# Designing a minibinder against the sheet and helix surface of RsfS

How do you cover exposed hydrophobic side chains while also satisfying the charges and backbone groups right beside them? That was the problem at this site on the clostridial ribosomal silencing factor RsfS, where strands and neighboring helices present aromatic and aliphatic residues among glutamates, aspartates and arginines.

Target sequence: MDMKQFDDAVMAVAKKLDEKKARDIVLLDVSKATILAETFIICSGTSPNQVRMLADETERTMAEQGIFKKRLEGYREGRWVVVDFGDVLVHIFHREEREFYDIERLWKNEGNYLNYIGEQPAEN

Starting binder, 67 residues: PSIEEILEELEEMIEKAEKNPDSEYILPIKVLFALIKKMAENPEEGDEEKIRKIAKRVKEWLEEILQ

The two are predicted to dock like this:
Amino acid sequence: MDMKQFDDAVMAVAKKLDEKKARDIVLLDVSKATILAETFIICSGTSPNQVRMLADETERTMAEQGIFKKRLEGYREGRWVVVDFGDVLVHIFHREEREFYDIERLWKNEGNYLNYIGEQPAEN
Amino acid sequence: PSIEEILEELEEMIEKAEKNPDSEYILPIKVLFALIKKMAENPEEGDEEKIRKIAKRVKEWLEEILQ
């Protein structure tokens, strides 16, 4: 019964990432584990081009909420892109990098996360 | 070198890198340092090798920052 609730901007990014075919989208409350942010959004893309596109869509979606990025790291290589919005860090990995680093290992098992499962497309 | 020696070296390098306002990859570096430090506290099978691989990547980024 302790499922973590995330704010509207975070949920909007998760929805957009899902619409754009990001994989394995995880929302993680890190506020009690690190000073780097309050929330991590973590997802995967299947190619450097998709990783960059997901980062672009993330920035656009946050801007629609009035939230503008403070930093963007790793964009050119498209292997691990971090988009820093202050209280929210969005981590977009190429699949291989995510599997190797497994960064959510630090915090995921504390009842502080949500595996985003978007709505299924209408079949009709 | 031992895992403890690696972590001490990385921590010193991170402190220096943070003083450089144009640092790139500092956020991944900090995340990965926290990760391997936690892995070292209660290592599982294979963790030592993984710690060393991650530490090598982190050190490469730090060396670029500190040049």

All structures and binding effects here were computed, so experiments might tell a different story. Each round mutated the best design so far, the incumbent.

## The loop beside the target's sheet

In round 1, Y25L/K38I seemed to diminish predicted affinity sharply. Binder Tyr25 had rested on target Gly74 and hydrogen-bonded to Glu77, with a backbone hydrogen bond to Glu73. Binder Lys38, in helix 2, had leaned on target Leu106. Leucine cannot make side-chain hydrogen bonds, but the variant had no reliable pose, and neither mutation could be blamed alone.

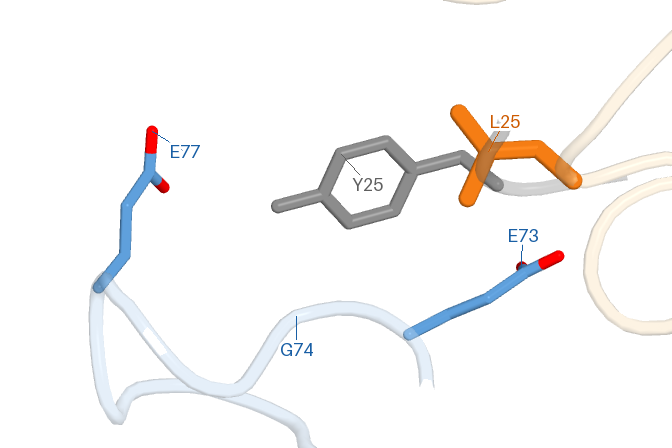
Y25L beside target Glu73, Gly74 and Glu77, with the old side chain gray, the new one orange and target residues blue. Here and below, any dashes link polar atoms that lie close in one sampled model; the description keeps to bonds found in a majority of the models.

The predicted effect of Y25T alone, in round 2, was unfavorable. The pose was again uncertain, but threonine is probably too short to replace tyrosine against target Gly74 and Glu77, despite its hydroxyl.

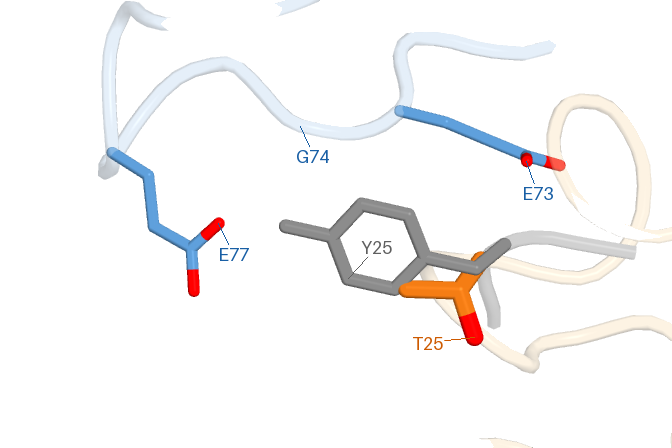
Y25T with target Glu73, Gly74 and Glu77.

## The helical face and its edges

Round 3's L32Y/E44Y/D47K/K50I was modelled as a badly compromised binder and could not be placed with confidence. Binder Leu32 had sat against target Trp80 and Tyr101, and binder Lys50 had hydrogen-bonded to the backbone of target Phe100. The binder's Glu44 and Asp47 had lacked steady contacts. Crowding by the new Tyr32 or loss of the lysine's bond might have contributed.

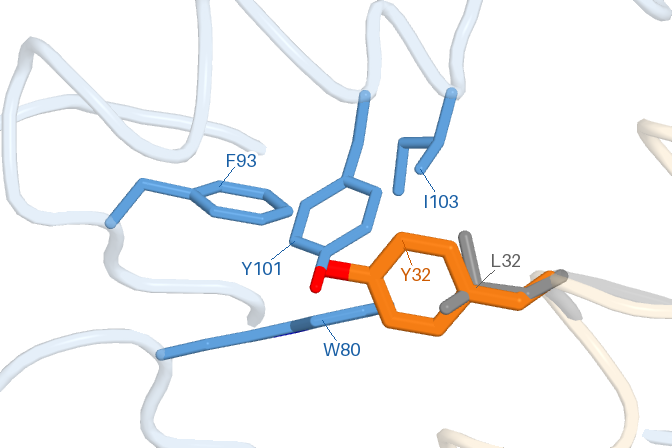
L32Y laid onto the earlier pose, near target Trp80, Phe93, Tyr101 and Ile103.

In round 4, I26V/L35R/I54M/W61F appeared to weaken predicted binding greatly. Binder Ile26 had made a backbone hydrogen bond to target Glu73. The binder's Leu35 had met target Leu106, its Ile54 target Phe100 and Tyr101, and its Trp61 target Trp80. Reshaping so much nonpolar surface while adding a charge plausibly spoiled the fit, though no dependable pose showed how.

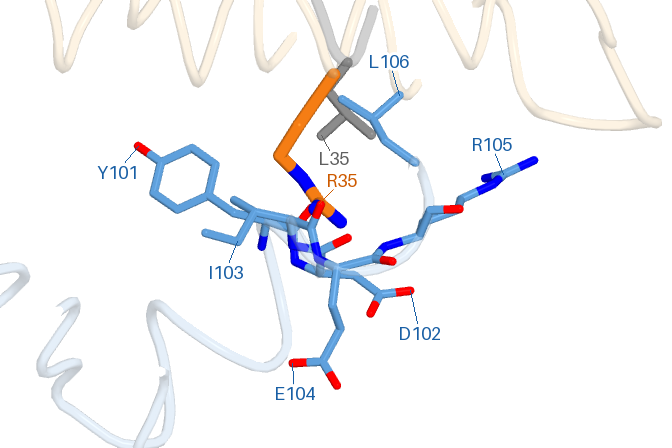
L35R laid onto the earlier pose, beside target residues Tyr101 through Leu106.

For E24Q/Y25T/K50V, in round 5, the computed effect was unfavorable and the geometry unresolved. Binder Glu24 had only grazed target Arg71, Glu73 and Gly74, while K50V removed the amine that had reached target Phe100. Y25T had already hurt by itself, so this said little about its companions.

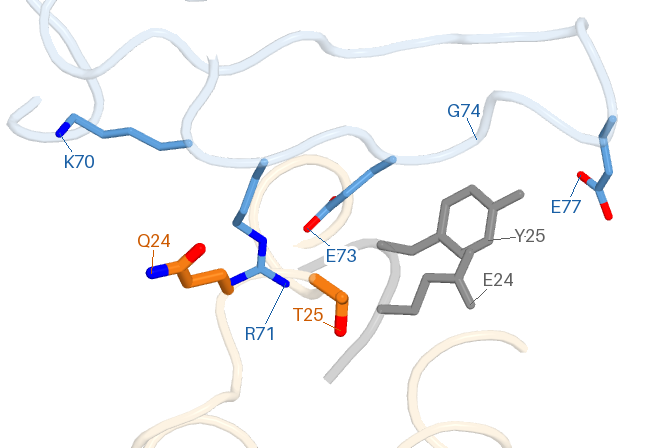
E24Q/Y25T laid onto the earlier pose, near target Arg71, Glu73, Gly74 and Glu77.

Round 6's V31G/K53E behaved in the prediction as a much poorer binder, with no trustworthy pose. Binder Val31 had nestled among target Phe40, Trp80 and Ile103, and binder Lys53 had lain on target Phe100. Glycine would be expected to empty that hydrophobic pocket and loosen helix 2, although its effect was not isolated.

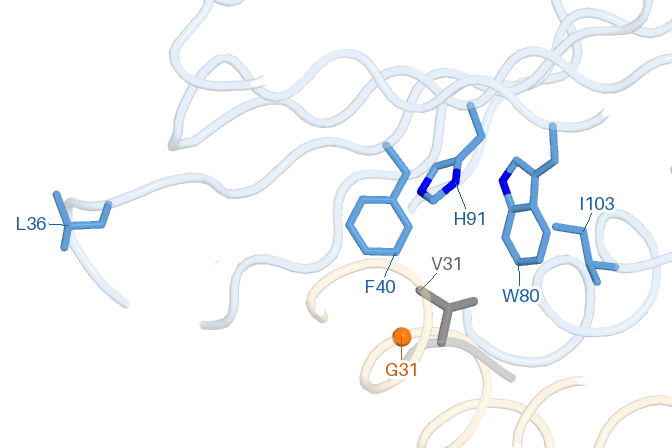
V31G among target Leu36, Phe40, Trp80, His91 and Ile103.

In round 7, K30F/V31W/R57V seemed to cut predicted affinity severely. Binder Lys30 had packed against target Leu36, and binder Arg57 had only brushed target Tyr101. Tryptophan may have overfilled the space that valine occupied, but the variant's placement was too uncertain to tell. The starting design remained the incumbent.

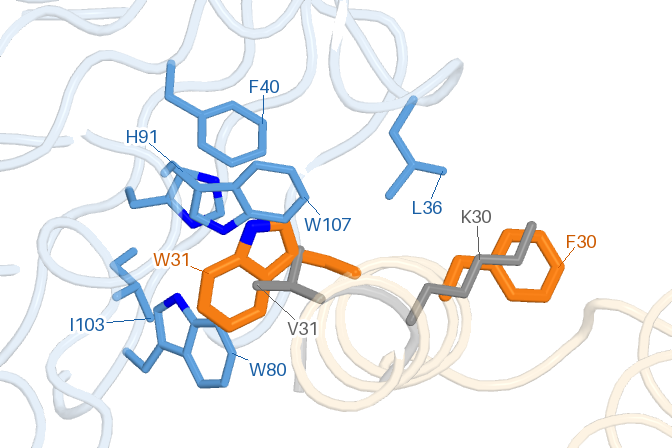
K30F/V31W with target Leu36, Phe40, Trp80, Ile103 and Trp107.

## Around the start of helix 2

The predicted effect of L27I, in round 8, was favorable. Like the leucine, binder Ile27 made a backbone hydrogen bond to target Glu73 and lay against Glu73, Val82 and Asp84, but it also reached target Leu89. Moving the branch closer to the backbone apparently suited the sheet's contour without adding bulk. This variant became the incumbent.

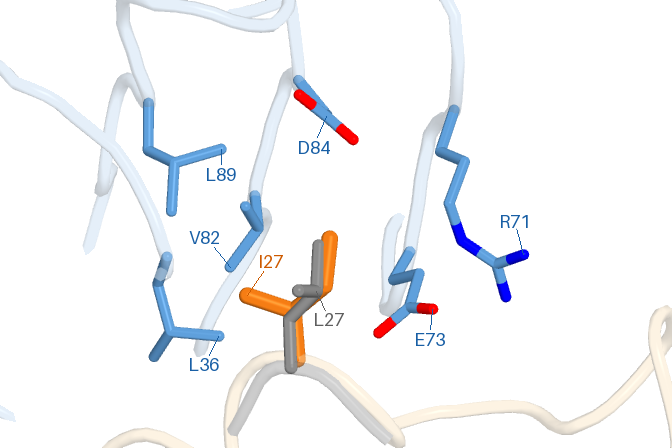
L27I against target Glu73, Val82, Asp84 and Leu89.

Round 9's Y25K/W61M was modelled as a weaker binder and was dropped. Binder Lys25 formed a salt bridge with target Glu77 but gave up the tyrosine's contacts with Glu73 and Gly74. In helix 3, binder Met61 had no steady contact where tryptophan had met target Trp80. The new charge pair apparently could not repay the loss of both aromatic side chains.

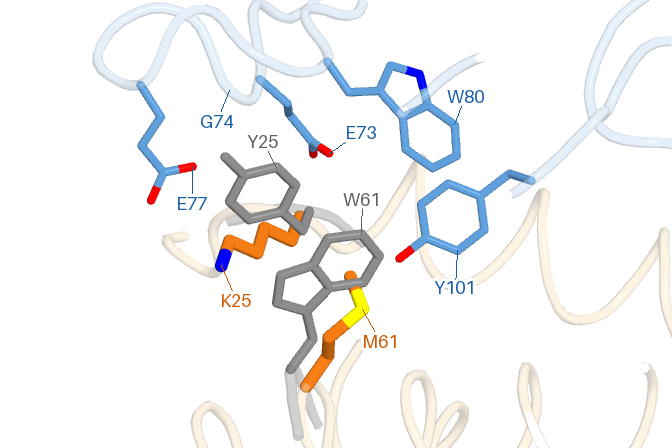
Y25K/W61M with target Glu73, Gly74, Glu77 and Trp80.

In round 10, I27Y/P28L appeared to reduce predicted affinity greatly. Binder Tyr27 hydrogen-bonded to target Asp84 and reached Leu36 and Arg71, but left Val82 and Leu89. Binder Leu28 kept proline's contacts with target Trp80 and Val82 and added a backbone hydrogen bond to Glu73. Meanwhile, the binder's Glu24 lost a hydrogen bond to target Gly74, its Tyr25 came off that glycine, and its Lys30 came off target Leu36. The larger residues may have displaced their neighbors.

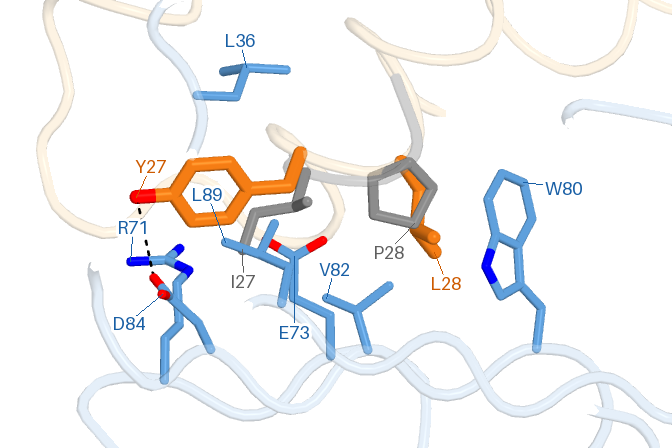
I27Y/P28L with target Glu73, Trp80, Val82, Asp84 and Leu89.

For I26L, in round 11, the computed effect was essentially null, so the incumbent stayed. Both residues hydrogen-bonded to target Glu73 through the backbone, which probably explains why the swap mattered little.

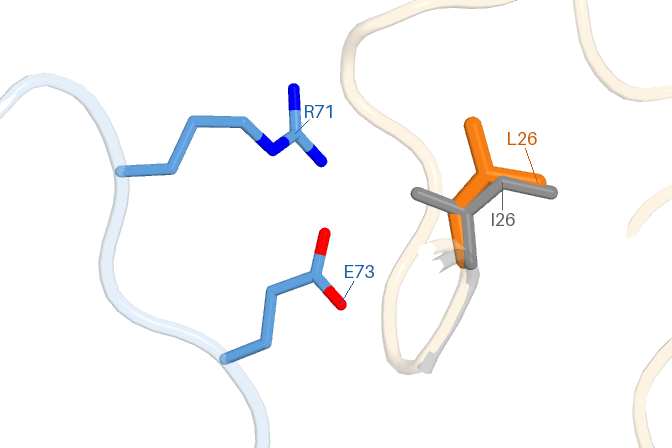
I26L beside target Arg71 and Glu73.

## The target's helical patch and the surrounding rim

Round 12's L32N/A34Q came out as a far weaker predicted binder and was discarded. Binder Asn32 still touched target Trp80 and Tyr101, while binder Gln34 kept alanine's contact with target Trp107 and gained a hydrogen bond to target Thr34. The contacts alone did not explain the loss. One possibility is the cost of stripping water from an amide to bury it against aromatic rings.

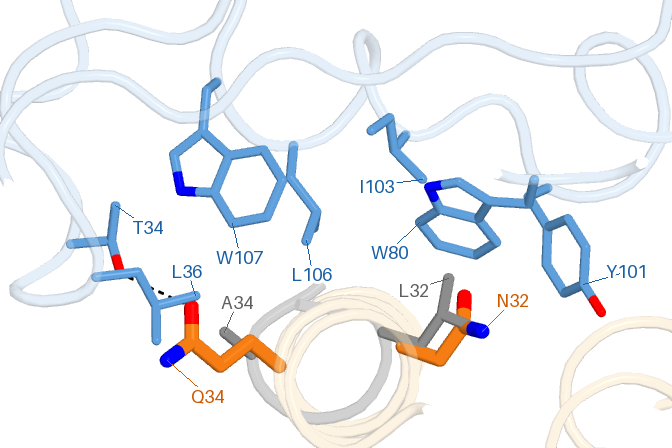
L32N/A34Q with target Thr34, Trp80, Tyr101 and Trp107.

In round 13, E24D/R57P seemed to enhance predicted affinity, and both mutations were carried forward. Binder Asp24 preserved the hydrogen bond to the backbone of target Gly74, though it sat near the like charges of Glu73 and Glu77. Binder Pro57 packed against target Tyr101, to which the incumbent's arginine had hydrogen-bonded. Charge repulsion and a proline within a helix are usually liabilities, so the gain had no clear explanation.

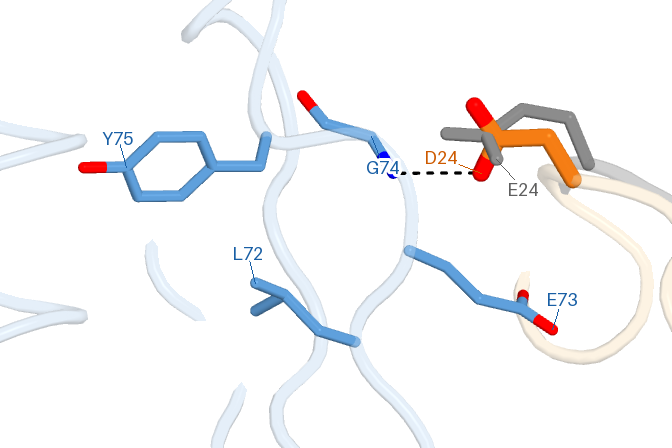
E24D beside target Leu72, Glu73, Gly74 and Tyr75.

The predicted effect of A34I/L35Q/K59R, in round 14, was favorable, making it the incumbent. Binder Ala34 had by then only skimmed target Leu106, whereas isoleucine settled against target Leu36 and Trp107. Binder Gln35 retained leucine's contact with target Leu106, added Ile103 and hydrogen-bonded to the Tyr101 backbone. Binder position 59 made no steady contact either way.

Elsewhere, binder Trp61 gained target Tyr101, while the binder's Val31, Met39 and Ile54 lost target Ile103, Arg105 and Tyr101, respectively. Fuller packing and an amide with a backbone partner were plausible contributors, but neither was tested alone.

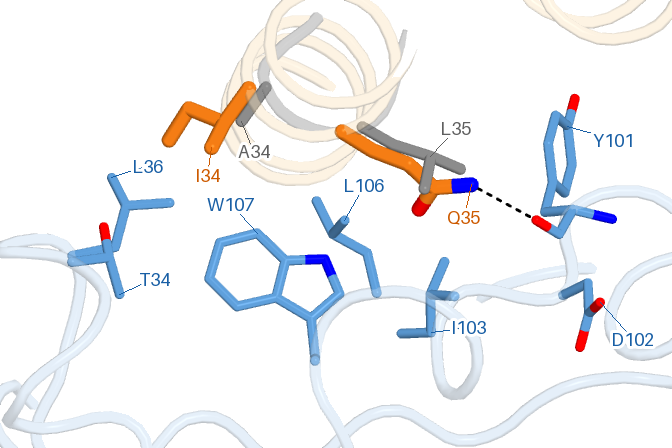
A34I/L35Q with target Leu36, Tyr101, Ile103, Leu106 and Trp107.

Round 15's S23A/K38A/E44K/K53E was modelled as an improved binder and was kept whole. Binder Ala23 retained the backbone hydrogen bond to target Arg71, and binder Glu53 still lay on target Phe100. Binder Ala38 lost lysine's hydrogen bond to the backbone of target Ala33 and most of its contact with Leu106. E44K replaced a salt bridge to target Arg105 with a nearby like charge.

Those local changes did not explain the improvement. Small shifts elsewhere may have helped, since binder Tyr25 gained packing against target Glu77 and binder Val31 regained target Ile103.

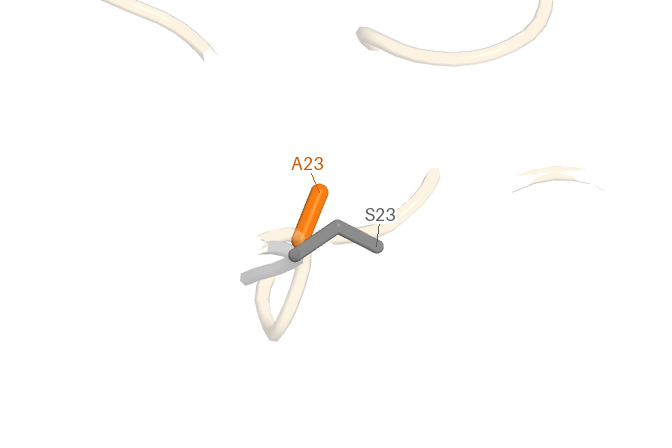
S23A, with no target residue close enough to be drawn.

In round 16, D24H/L32V/I34W/K44Y appeared to diminish predicted affinity sharply and was rejected. Binder His24 kept the bond to target Gly74 and rested on Glu73, while binder Tyr44 made no steady contact, so both like-charge pairings disappeared. Binder Val32 still met target Trp80 and Tyr101, and binder Trp34 spread across target Thr34, Ile35, Leu36 and Trp107.

The binder's Ile27 also gained target Arg71, and its Val31 traded target Trp107 for Leu36 and Trp80. These broader contacts did not account for the loss. Valine may have underfilled its site, or tryptophan may have strained the fit.

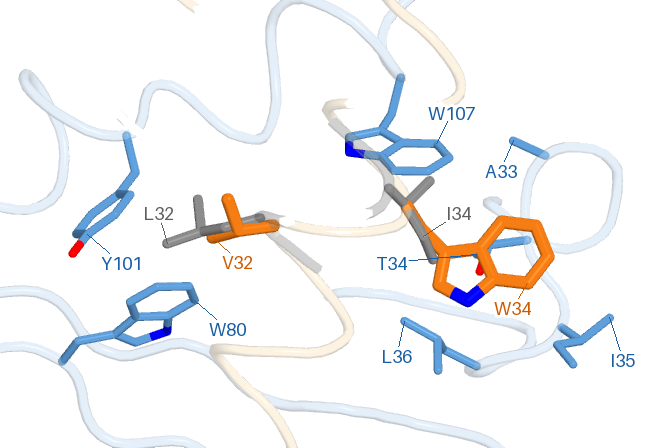
L32V/I34W with target Thr34, Ile35, Leu36, Trp80, Tyr101 and Trp107.

## The interface as a whole

The best design came from round 15 and carried S23A/E24D/L27I/A34I/L35Q/K38A/E44K/K53E/R57P/K59R. Its predicted binding was far better than the starting design's, and its interface was modelled with confidence.

Final sequence: PSIEEILEELEEMIEKAEKNPDADYIIPIKVLFIQIKAMAENPKEGDEEKIREIAKPVREWLEEILQ

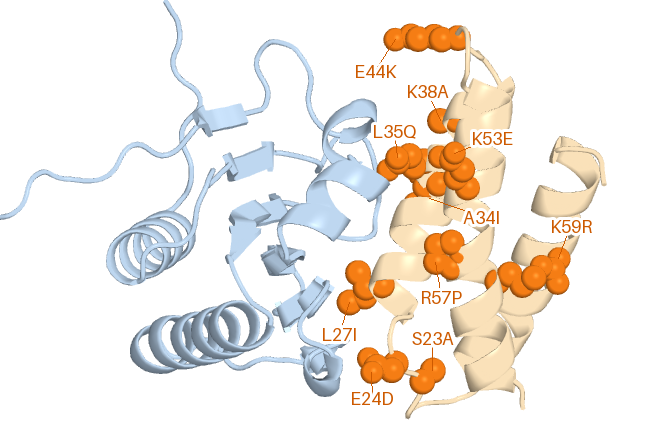
The final complex, with the target pale blue, the binder pale orange and side chains that differ from the start as orange spheres.

The predictions favored a binder whose loop and first turn of helix 2 hydrogen-bonded to target Arg71, Glu73 and Gly74. Single mutations gave the clearest side-chain preferences: tyrosine over threonine at binder position 25, facing target Gly74 and Glu77, and isoleucine over leucine at 27, reaching target Val82 and Leu89. Binder position 26 accepted either isoleucine or leucine.

The remaining preferences came from grouped mutations and were less certain. The favored binder covered the hydrophobic center with Pro28, Val31, Leu32 and Ile34, backed by Ile54, Pro57 and Trp61 against target Tyr101 and Trp80. Its polar side chains had specific partners: Gln35 and Lys50 bonded to the target backbone, and Asp47 paired with target Arg105.

The predictions disfavored variants that replaced binder Tyr25 or Trp61, put glycine at 31, exchanged Leu32 for something smaller, larger or polar, or placed large aromatics at 27, 31 or 34. Charge pairing at the rim was a poor guide, and extra contacts alone did not ensure better predicted binding.